The surface this nanobody covers is a patchwork of short helices, strands and loops, where valines, prolines and aromatic rings sit beside acidic side chains. It belongs to a PRC-barrel domain-containing protein from Rubrobacteraceae.

Target sequence: MAQGDGGDQRLVKLDDFEGELDEQWQDVKGRKVLDKNGEEIGTVEDLYVYKDASSVHLLKVSGSERSFLIPVDAVTNVTDEGVEVEQAGDVIQTSPEFDSEEVPDNETSRAAHEHYGYPDPLNID

Starting nanobody: QLQLVESGGGLVQAGGSMRLSCAASRNIFAKTVGWHRQAPGKQRELVAKIYFDKADYADSVKGRFTISRDNTKNTVYLQMNSLKVEDTAVYYCAATHGDSTDFYWGQGTQVTVSS

Co-folded model of the target and the binder:
Amino acid sequence: MAQGDGGDQRLVKLDDFEGELDEQWQDVKGRKVLDKNGEEIGTVEDLYVYKDASSVHLLKVSGSERSFLIPVDAVTNVTDEGVEVEQAGDVIQTSPEFDSEEVPDNETSRAAHEHYGYPDPLNID
Amino acid sequence: QLQLVESGGGLVQAGGSMRLSCAASRNIFAKTVGWHRQAPGKQRELVAKIYFDKADYADSVKGRFTISRDNTKNTVYLQMNSLKVEDTAVYYCAATHGDSTDFYWGQGTQVTVSS
């Protein structure tokens, strides 16, 4: 049960998160992801939660040919119609692929943030 | 990177009202955004914060101040009513990821309440 301080992992999968997220994220898995033009680019496959802040950090999105990560900073709205993001689909579709069942590591999170041009608050230099 | 610019400060008489704006250079939809203030000789204190549609306030401003946001403009507002001389301070907009203590700060706007 106890393993010293329990490791250094700051992100967990949604299903492993024991706290509560904002109601906006309820039932979001499987919902469409829409680019800035309202075009579907994929569906929400998973969420990665910053457990110390009880907030979503990254979305895993299943596209037509690949899965990729979208930083939460890109999200502009969450509705029953979909998760809307501020980039055009071609920016999103050229992001690094993420086809792992594991939680993204710090380098993977940094790369996703750099692709979109966002600072990554969990990777402070 | 993320830049926050406060506006709307100035001189106002006690009992008056003022609205501060915090314009963000990129989307802040999923960030916690707060207003902090620092009066002369005092520590900076959180006044109000908003995460999605959930707002929290310091006891000293409850019922007088209202925080709100306009996601279409990437802007967060602080409506300040029934102003008191003790509300005089530099007001700073701050944004963070969830409850992280790693904030993005604006440069601040002066609010001066005269009796």
């Amino acid at each position: 049960m106890a393993q010293g301080d329990g490791g250094d992992q700051r992100l967990v999968k949604l299903d492993d998160f024991e706290g509560e997220l904002d109601e906006q994220w309820q039932d979001v898995k499987g919902r469409k992801v829409l680019d800035k033009n309202g075009e579907e680019i994929g569906t929400v496959e998973d969420l990665y939660v910053y457990k110390d802040a009880s907030s979503v950090h990254l979305l895993k999105v299943s596209g037509s040919e690949r899965s990729f990560l979208i930083p939460v900073d890109a999200v502009t709205n969450v509705t029953d119609e979909g998760v809307e993001v501020e980039q055009a689909g071609d920016v999103i579709q050229t992001s690094p692929e993420f086809d792992s069942e594991e939680v993204p590591d710090n380098e993977t999170s940094r790369a996703a943030h750099e692709h979109y041009g966002y600072p990554d608050p969990l990777n402070i230099d | 990177q993320l830049q926050l610019v406060e506006s709307g400060g100035g001189l106002v008489q006690a009992g008056g009202s003022m609205r501060l704006s915090c314009a963000a250079s990129r989307n802040i939809f999923a960030k916690t955004v707060g207003w902090h203030r620092q009066a002369p000789g005092k520590q900076r204190e959180l006044v109000a914060k908003i995460y999605f549609d959930k707002a929290d306030y310091a006891d000293s401003v409850k019922g007088r101040f209202t925080i709100s946001r306009d996601n279409t403009k990437n802007t967060v507002y602080l409506q300040m009513n029934s102003l008191k001389v003790e509300d005089t301070a530099v007001y700073y907009c701050a944004a963070t990821h969830g409850d992280s203590t790693d904030f993005y700060w604006g440069q601040g706007t002066q609010v001066t309440v005269s009796s």

The binder's first recognition loop, CDR1, lies along target residues Val72 to Val78. CDR2 meets the target's Asp22, Gln24 and Trp25, and CDR3 reaches its Tyr50, Ala53, Pro121 and Ile124. Numbering is sequential along each chain and follows no antibody scheme.

Every structure and binding outcome here is computed, not measured. Each mutant carries substitutions in the binder and is built from, and compared with, the best design so far: the incumbent.

## Mutant 1: positions 29, 52 and 97

With serine in place of Phe29, glutamine in place of Phe52 and threonine in place of His97, the mutant scores far below the starting design. The original rings rest against three target patches: Val75 to Val78, the Trp25 region, and Tyr50 with Pro121. Without them no reliable binding pose emerges, though the loss cannot be assigned to any one.

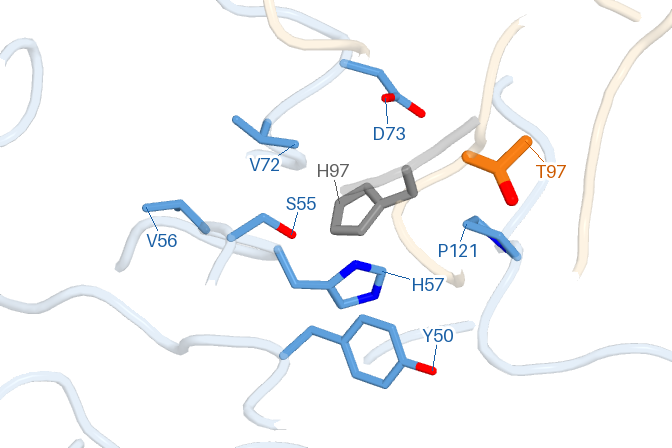
Threonine in place of His97, overlaid on the incumbent's pose near target Tyr50, Asp73 and Pro121, with the old side chain gray, the new one orange and target residues blue. Only one of the repeated predictions is pictured each time, with dashes for its possible hydrogen bonds; the text follows the consensus of the predictions, so the two can differ.

## Mutant 2: leucine at 52

Leucine in place of Phe52 is predicted to destabilize the complex greatly. The phenylalanine lies against target Asp22, Gln24 and Trp25, whereas the mutant cannot be placed with confidence. Leucine is also hydrophobic, so this version of the binder may depend on the ring's broad, flat face.

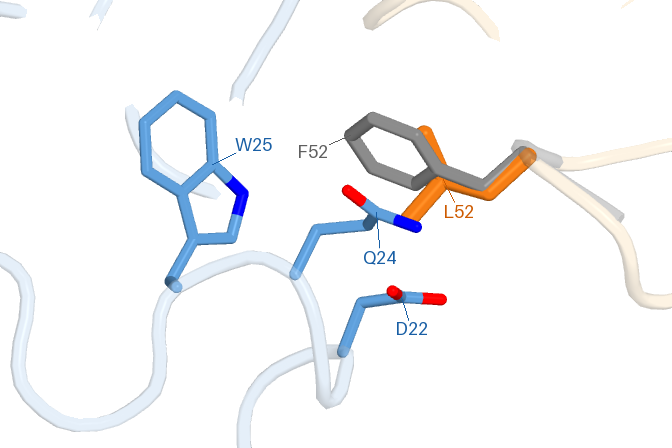
Leucine in place of Phe52, overlaid on the incumbent's pose beside target Asp22, Gln24 and Trp25.

## Mutant 3: glutamine at 97

Glutamine in place of His97 is far inferior by the score. Histidine sits against target Tyr50 and Pro121, and without it the pose becomes uncertain. A flexible amide can still form hydrogen bonds, but perhaps fits those two rings less well.

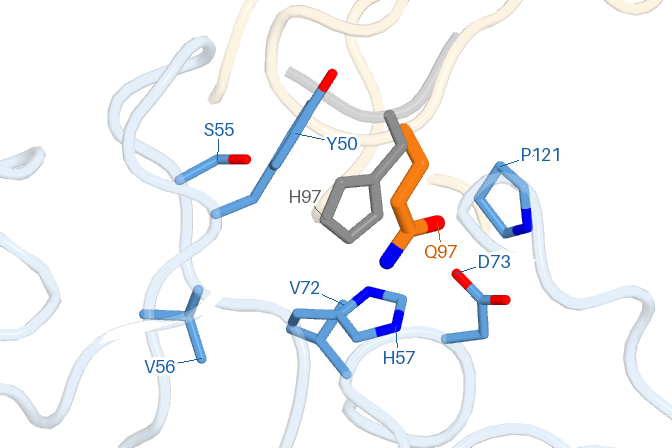
Glutamine in place of His97, overlaid on the incumbent's pose near target Tyr50, Asp73 and Pro121.

## Mutant 4: positions 30, 99 and 102

Isoleucine in place of Ala30, arginine in place of Asp99 and glutamate in place of Asp102 together score far below the incumbent. The original residues touch target Val72, Ala53 and Ile124, respectively. All three grow and one reverses its charge, so crowding or electrostatics could be responsible, but there is no dependable pose to check.

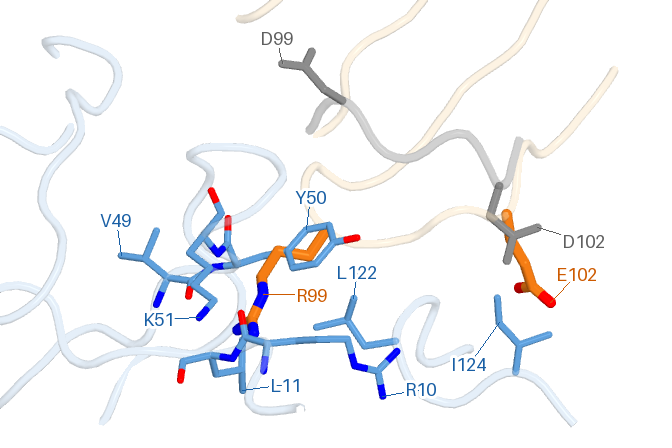
Arginine in place of Asp99 and glutamate in place of Asp102, overlaid on the incumbent's pose near target Tyr50, Lys51 and Ile124.

## Mutant 5: threonine at 52

Threonine in place of Phe52 scores below the incumbent, which is still the starting design. The binding geometry is again unresolved. A short, branched side chain probably cannot cover target Asp22, Gln24 and Trp25 as the ring does.

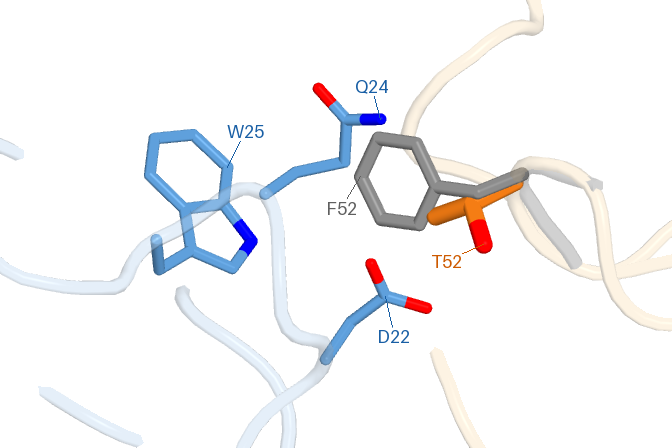
Threonine in place of Phe52, overlaid on the incumbent's pose beside target Asp22, Gln24 and Trp25.

## Mutant 6: tyrosine at 29

Tyrosine in place of Phe29 is predicted to stabilize the complex, and this mutant becomes the incumbent. Phenylalanine lies along target Val75 to Val78. Tyrosine keeps the packing against Val75, Thr76 and Asn77 and forms hydrogen bonds to target Gln24 and the backbone of Val78. The gain plausibly comes from its hydroxyl finding polar partners at the edge of the patch.

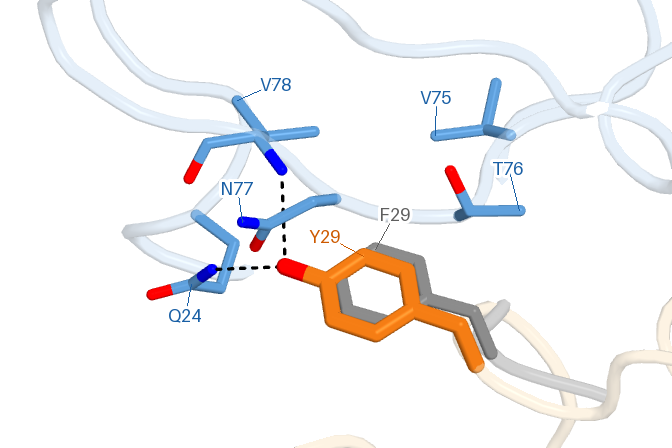
Tyrosine in place of Phe29, with target Gln24 and Val75 to Val78.

## Mutant 7: leucine at 52, alongside Tyr29

On the new incumbent, leucine in place of Phe52 is again far inferior by the score. The ring's contacts with target Asp22, Gln24 and Trp25 give way to an uncertain pose. The binder's Tyr29 apparently cannot make up for the change.

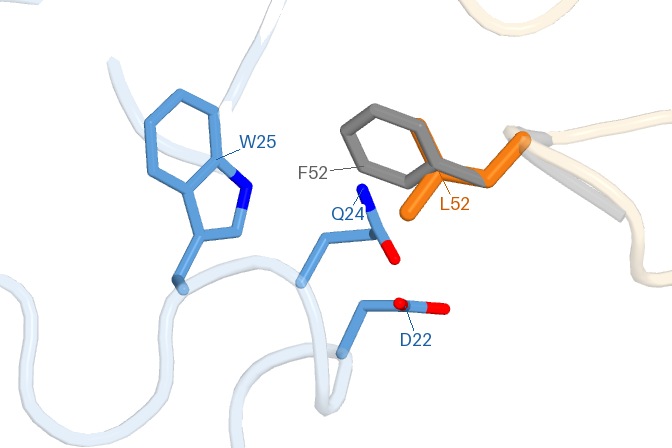
Leucine in place of Phe52, overlaid on the incumbent's pose next to target Asp22, Gln24 and Trp25.

## Mutant 8: positions 31, 53 and 98

This mutant has histidine in place of Lys31, lysine in place of Asp53 and leucine in place of Gly98, and it scores below the incumbent. The salt bridge from Lys31 to target Asp73 dwindles to a glancing contact. Position 53 sheds a like-charge encounter with target Glu23 but finds no steady partner, while Leu98 gains packing against target Tyr50 and Pro121. The lost salt bridge may outweigh those benefits, although nothing isolates it.

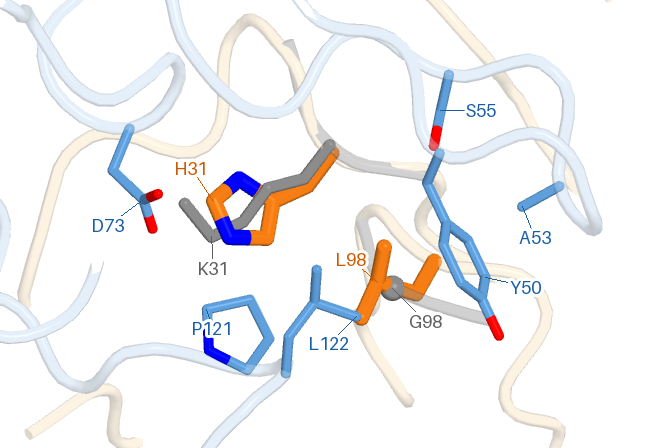
Leucine in place of Gly98 and histidine in place of Lys31, with target Tyr50, Asp73 and Pro121.

## Mutant 9: positions 29, 98 and 99

Combining serine in place of Tyr29, phenylalanine in place of Gly98 and tyrosine in place of Asp99 is predicted to destabilize the complex severely. No trustworthy pose remains. Serine removes the ring that lies along target Val75 to Asn77, while two bulky rings enter CDR3 near target Tyr50, Ala53 and Ser55. Either change could be costly.

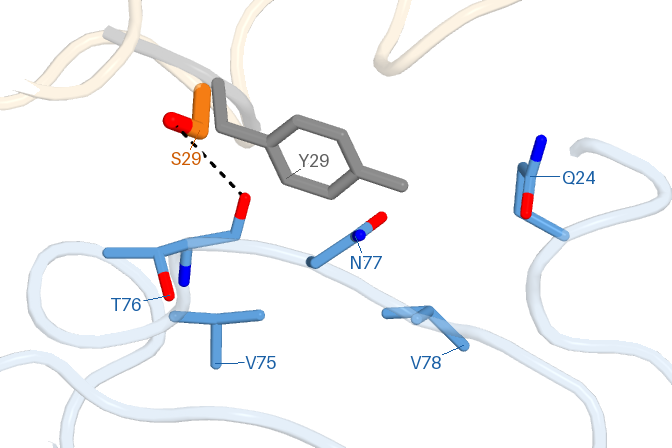
Serine in place of Tyr29, with target Gln24 and Val75 to Val78.

## Mutant 10: positions 31, 51 and 52

With leucine in place of Lys31, serine in place of Tyr51 and leucine in place of Phe52, the mutant is superior by the score. All three substitutions are carried forward.

Tyr51 only grazes target Asp22, Trp25 and Ser55, whereas Ser51 makes a hydrogen bond to Asp22. The binder's Tyr29 and Ala30 also gain packing against target Val78 and Val72, respectively. Yet both new leucines make only light contact, and two salt bridges disappear: binder Lys31 to target Asp73, and binder Lys54 to target Asp22.

Leu52 is very costly on its own in two earlier mutants, so its surroundings evidently matter. Trimming neighboring rings together may let the binder settle differently, but no single substitution can take the credit.

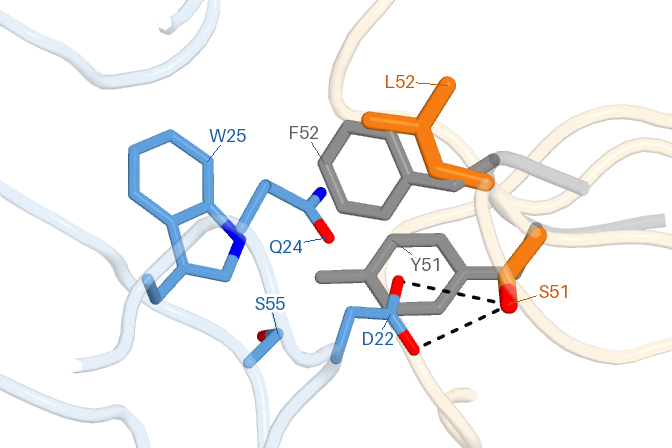
Leucine in place of Phe52 and serine in place of Tyr51, with target Asp22, Gln24, Trp25 and Ser55.

## Mutant 11: histidine at 51

Histidine in place of Ser51 scores far below the new incumbent. The hydrogen bond to target Asp22 is lost, and the ring merely brushes that residue, Ser54 and Ser55. Binder Asp53 gains a hydrogen bond to target Gln24, but binder Asp99 loses its packing and backbone hydrogen bond with target Ala53. The extra bulk thus seems to disturb CDR3 as well.

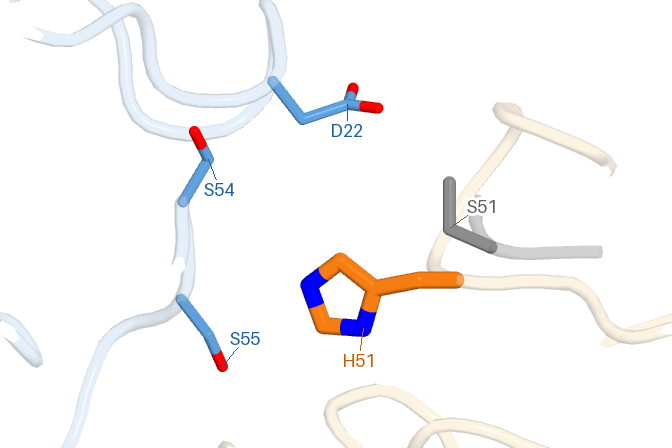
Histidine in place of Ser51, with target Asp22, Ser54 and Ser55.

## Mutant 12: tryptophan at 29

Tryptophan in place of Tyr29 is predicted to destabilize the complex sharply. Tyrosine fits along target Val75 to Val78 and bonds to the Val78 backbone, while the mutant has no well-defined placement. The double ring is probably too large for this site.

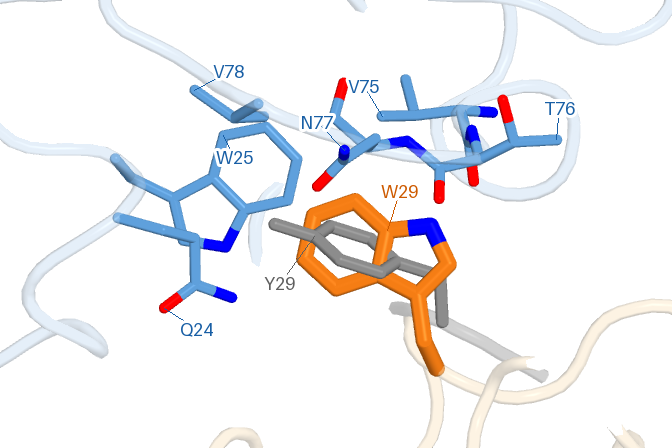
Tryptophan in place of Tyr29, overlaid on the incumbent's pose with target Gln24, Trp25 and Val75 to Val78.

## Mutant 13: tryptophan at 51

Putting tryptophan in place of Ser51 gives a design far inferior by the score. The hydroxyl that bonds to target Asp22 is gone, and the pose is unreliable. Together with the histidine result, this suggests that the incumbent has little room for a ring here.

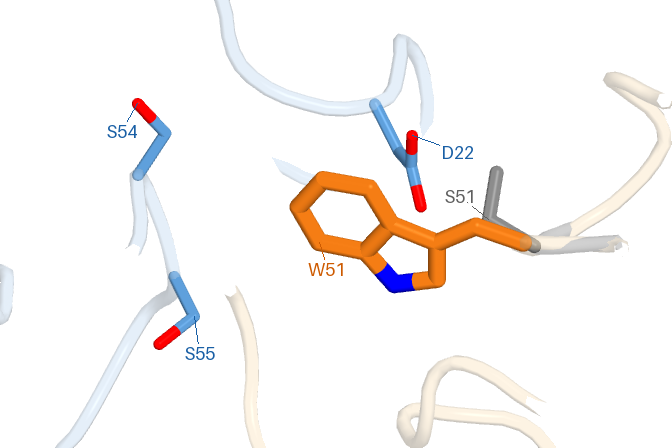
Tryptophan in place of Ser51, overlaid on the incumbent's pose near target Asp22, Ser54 and Ser55.

## Mutant 14: positions 53, 97 and 98

Glycine in place of Asp53, tryptophan in place of His97 and threonine in place of Gly98 jointly score far below the incumbent. Before the change, Asp53 has no steady partner, Gly98 skims target Ala53 and Ser55, and His97 bonds to target Asp73 while resting against Pro121. Losing the histidine is a reasonable suspect, but three substitutions and an unresolved pose leave the cause open.

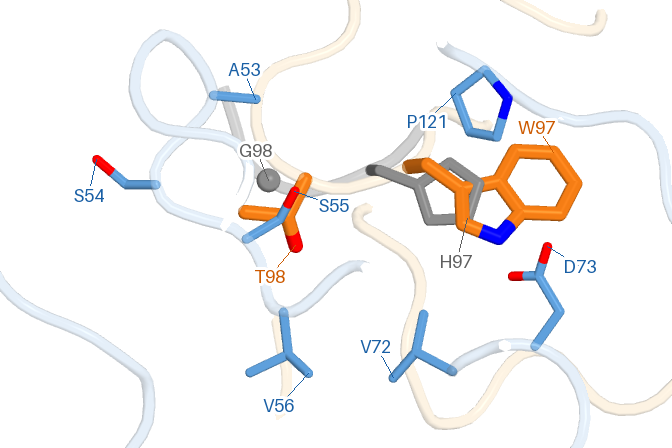
Tryptophan in place of His97 and threonine in place of Gly98, overlaid on the incumbent's pose near target Ala53, Ser55, Asp73 and Pro121.

## Mutant 15: glutamine at 53

Glutamine in place of Asp53 scores about level with the incumbent and is not kept. Neither side chain touches the target consistently, which probably explains why removing the charge matters so little.

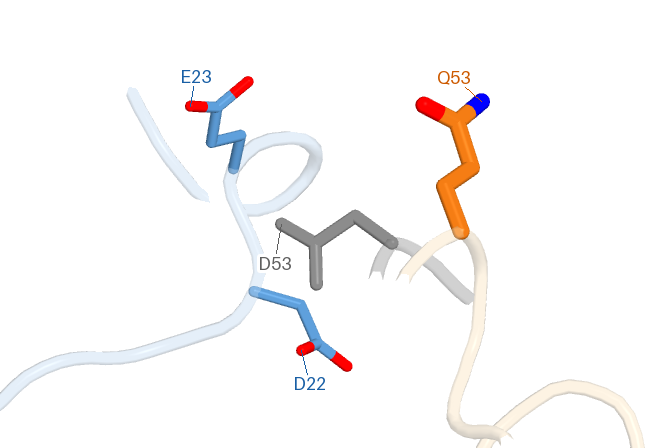
Glutamine in place of Asp53, with target Asp22 and Glu23.

## Mutant 16: asparagine at 51

Asparagine in place of Ser51 leaves predicted stability essentially unchanged, so serine stays. The hydrogen bond to target Asp22 fades to a faint contact at no evident cost. Compact size may therefore matter more here than that particular bond.

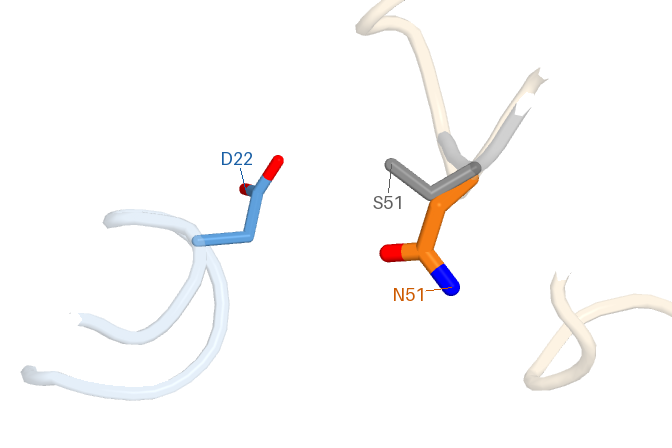
Asparagine in place of Ser51, with target Asp22.

## Mutant 17: phenylalanine at 29

Phenylalanine in place of Tyr29 scores above the incumbent and is carried forward. It gives up the hydrogen bond to the target's Val78 backbone, keeps the packing along Val75 to Val78 and adds contact with target Trp25.

This reverses mutant 6, but in a different setting. With positions 31, 51 and 52 changed, tyrosine no longer bonds to target Gln24. A hydroxyl with fewer partners may be worth less than a plain ring that reaches Trp25.

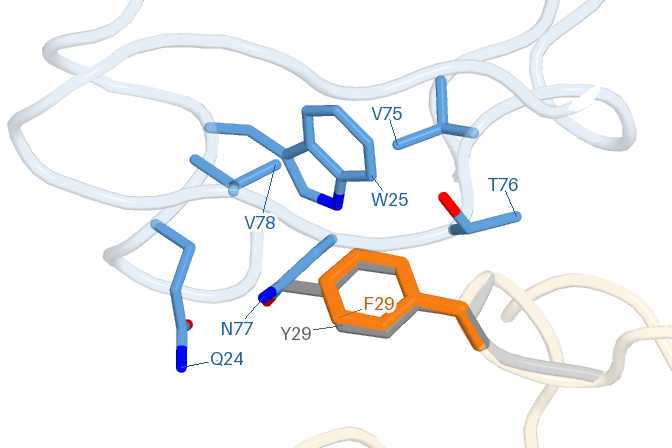
Phenylalanine in place of Tyr29, with target Gln24, Trp25 and Val75 to Val78.

## Mutant 18: tryptophan at 27

Tryptophan in place of Asn27 is far inferior by the score. Asparagine forms hydrogen bonds to the backbone of target Asp73 and Val75 and sits against Thr76, while the mutant yields no convincing pose. A bulky indole is unlikely to reproduce the small amide's close fit to the main chain.

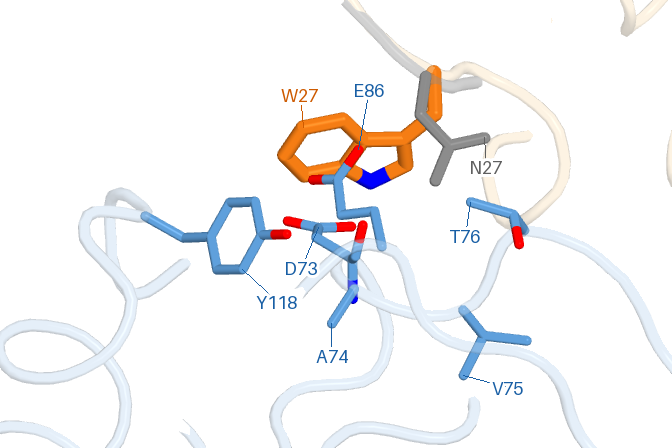
Tryptophan in place of Asn27, overlaid on the incumbent's pose near target Asp73 to Thr76, Glu86 and Tyr118.

## What this target wants

The best design overall is mutant 17, which scores far above the start and has a confidently predicted interface. Its net changes are leucine in place of Lys31, serine in place of Tyr51 and leucine in place of Phe52.

Final nanobody: QLQLVESGGGLVQAGGSMRLSCAASRNIFALTVGWHRQAPGKQRELVAKISLDKADYADSVKGRFTISRDNTKNTVYLQMNSLKVEDTAVYYCAATHGDSTDFYWGQGTQVTVSS

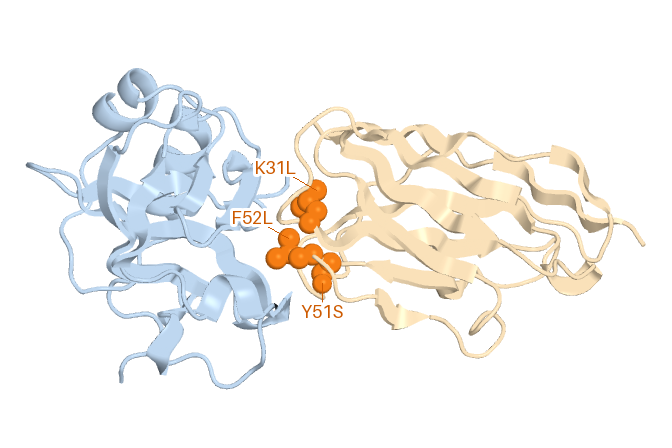
The whole final complex, with the target pale blue, the binder pale orange and the side chains that differ from the start as orange spheres.

The predictions favor a CDR1 that closely follows target Val72 to Val78. That means a small amide at binder position 27 to bond with the backbone, and a single aromatic ring at 29, with Ala30 resting on target Val72. In the final setting, phenylalanine is the preferred ring and also reaches target Trp25.

In CDR2, they favor a compact polar residue at 51, serine or asparagine, facing target Asp22. Leucine at 52 scores well only in company with Leu31 and Ser51, and phenylalanine is preferred without them. Binder position 53 accepts aspartate or glutamine. In CDR3, the favored design keeps His97 against target Asp73 and Pro121, Asp99 paired with the backbone of target Ala53, and Asp102 against target Ile124, though neither of these binder aspartates is tested alone.

The predictions argue against tryptophan at 27 or 29, histidine or tryptophan at 51, and glutamine at 97. The starting salt bridges appear dispensable in a suitable combination, which suggests that this surface rewards the joint fit of neighboring side chains more than any one charge pair.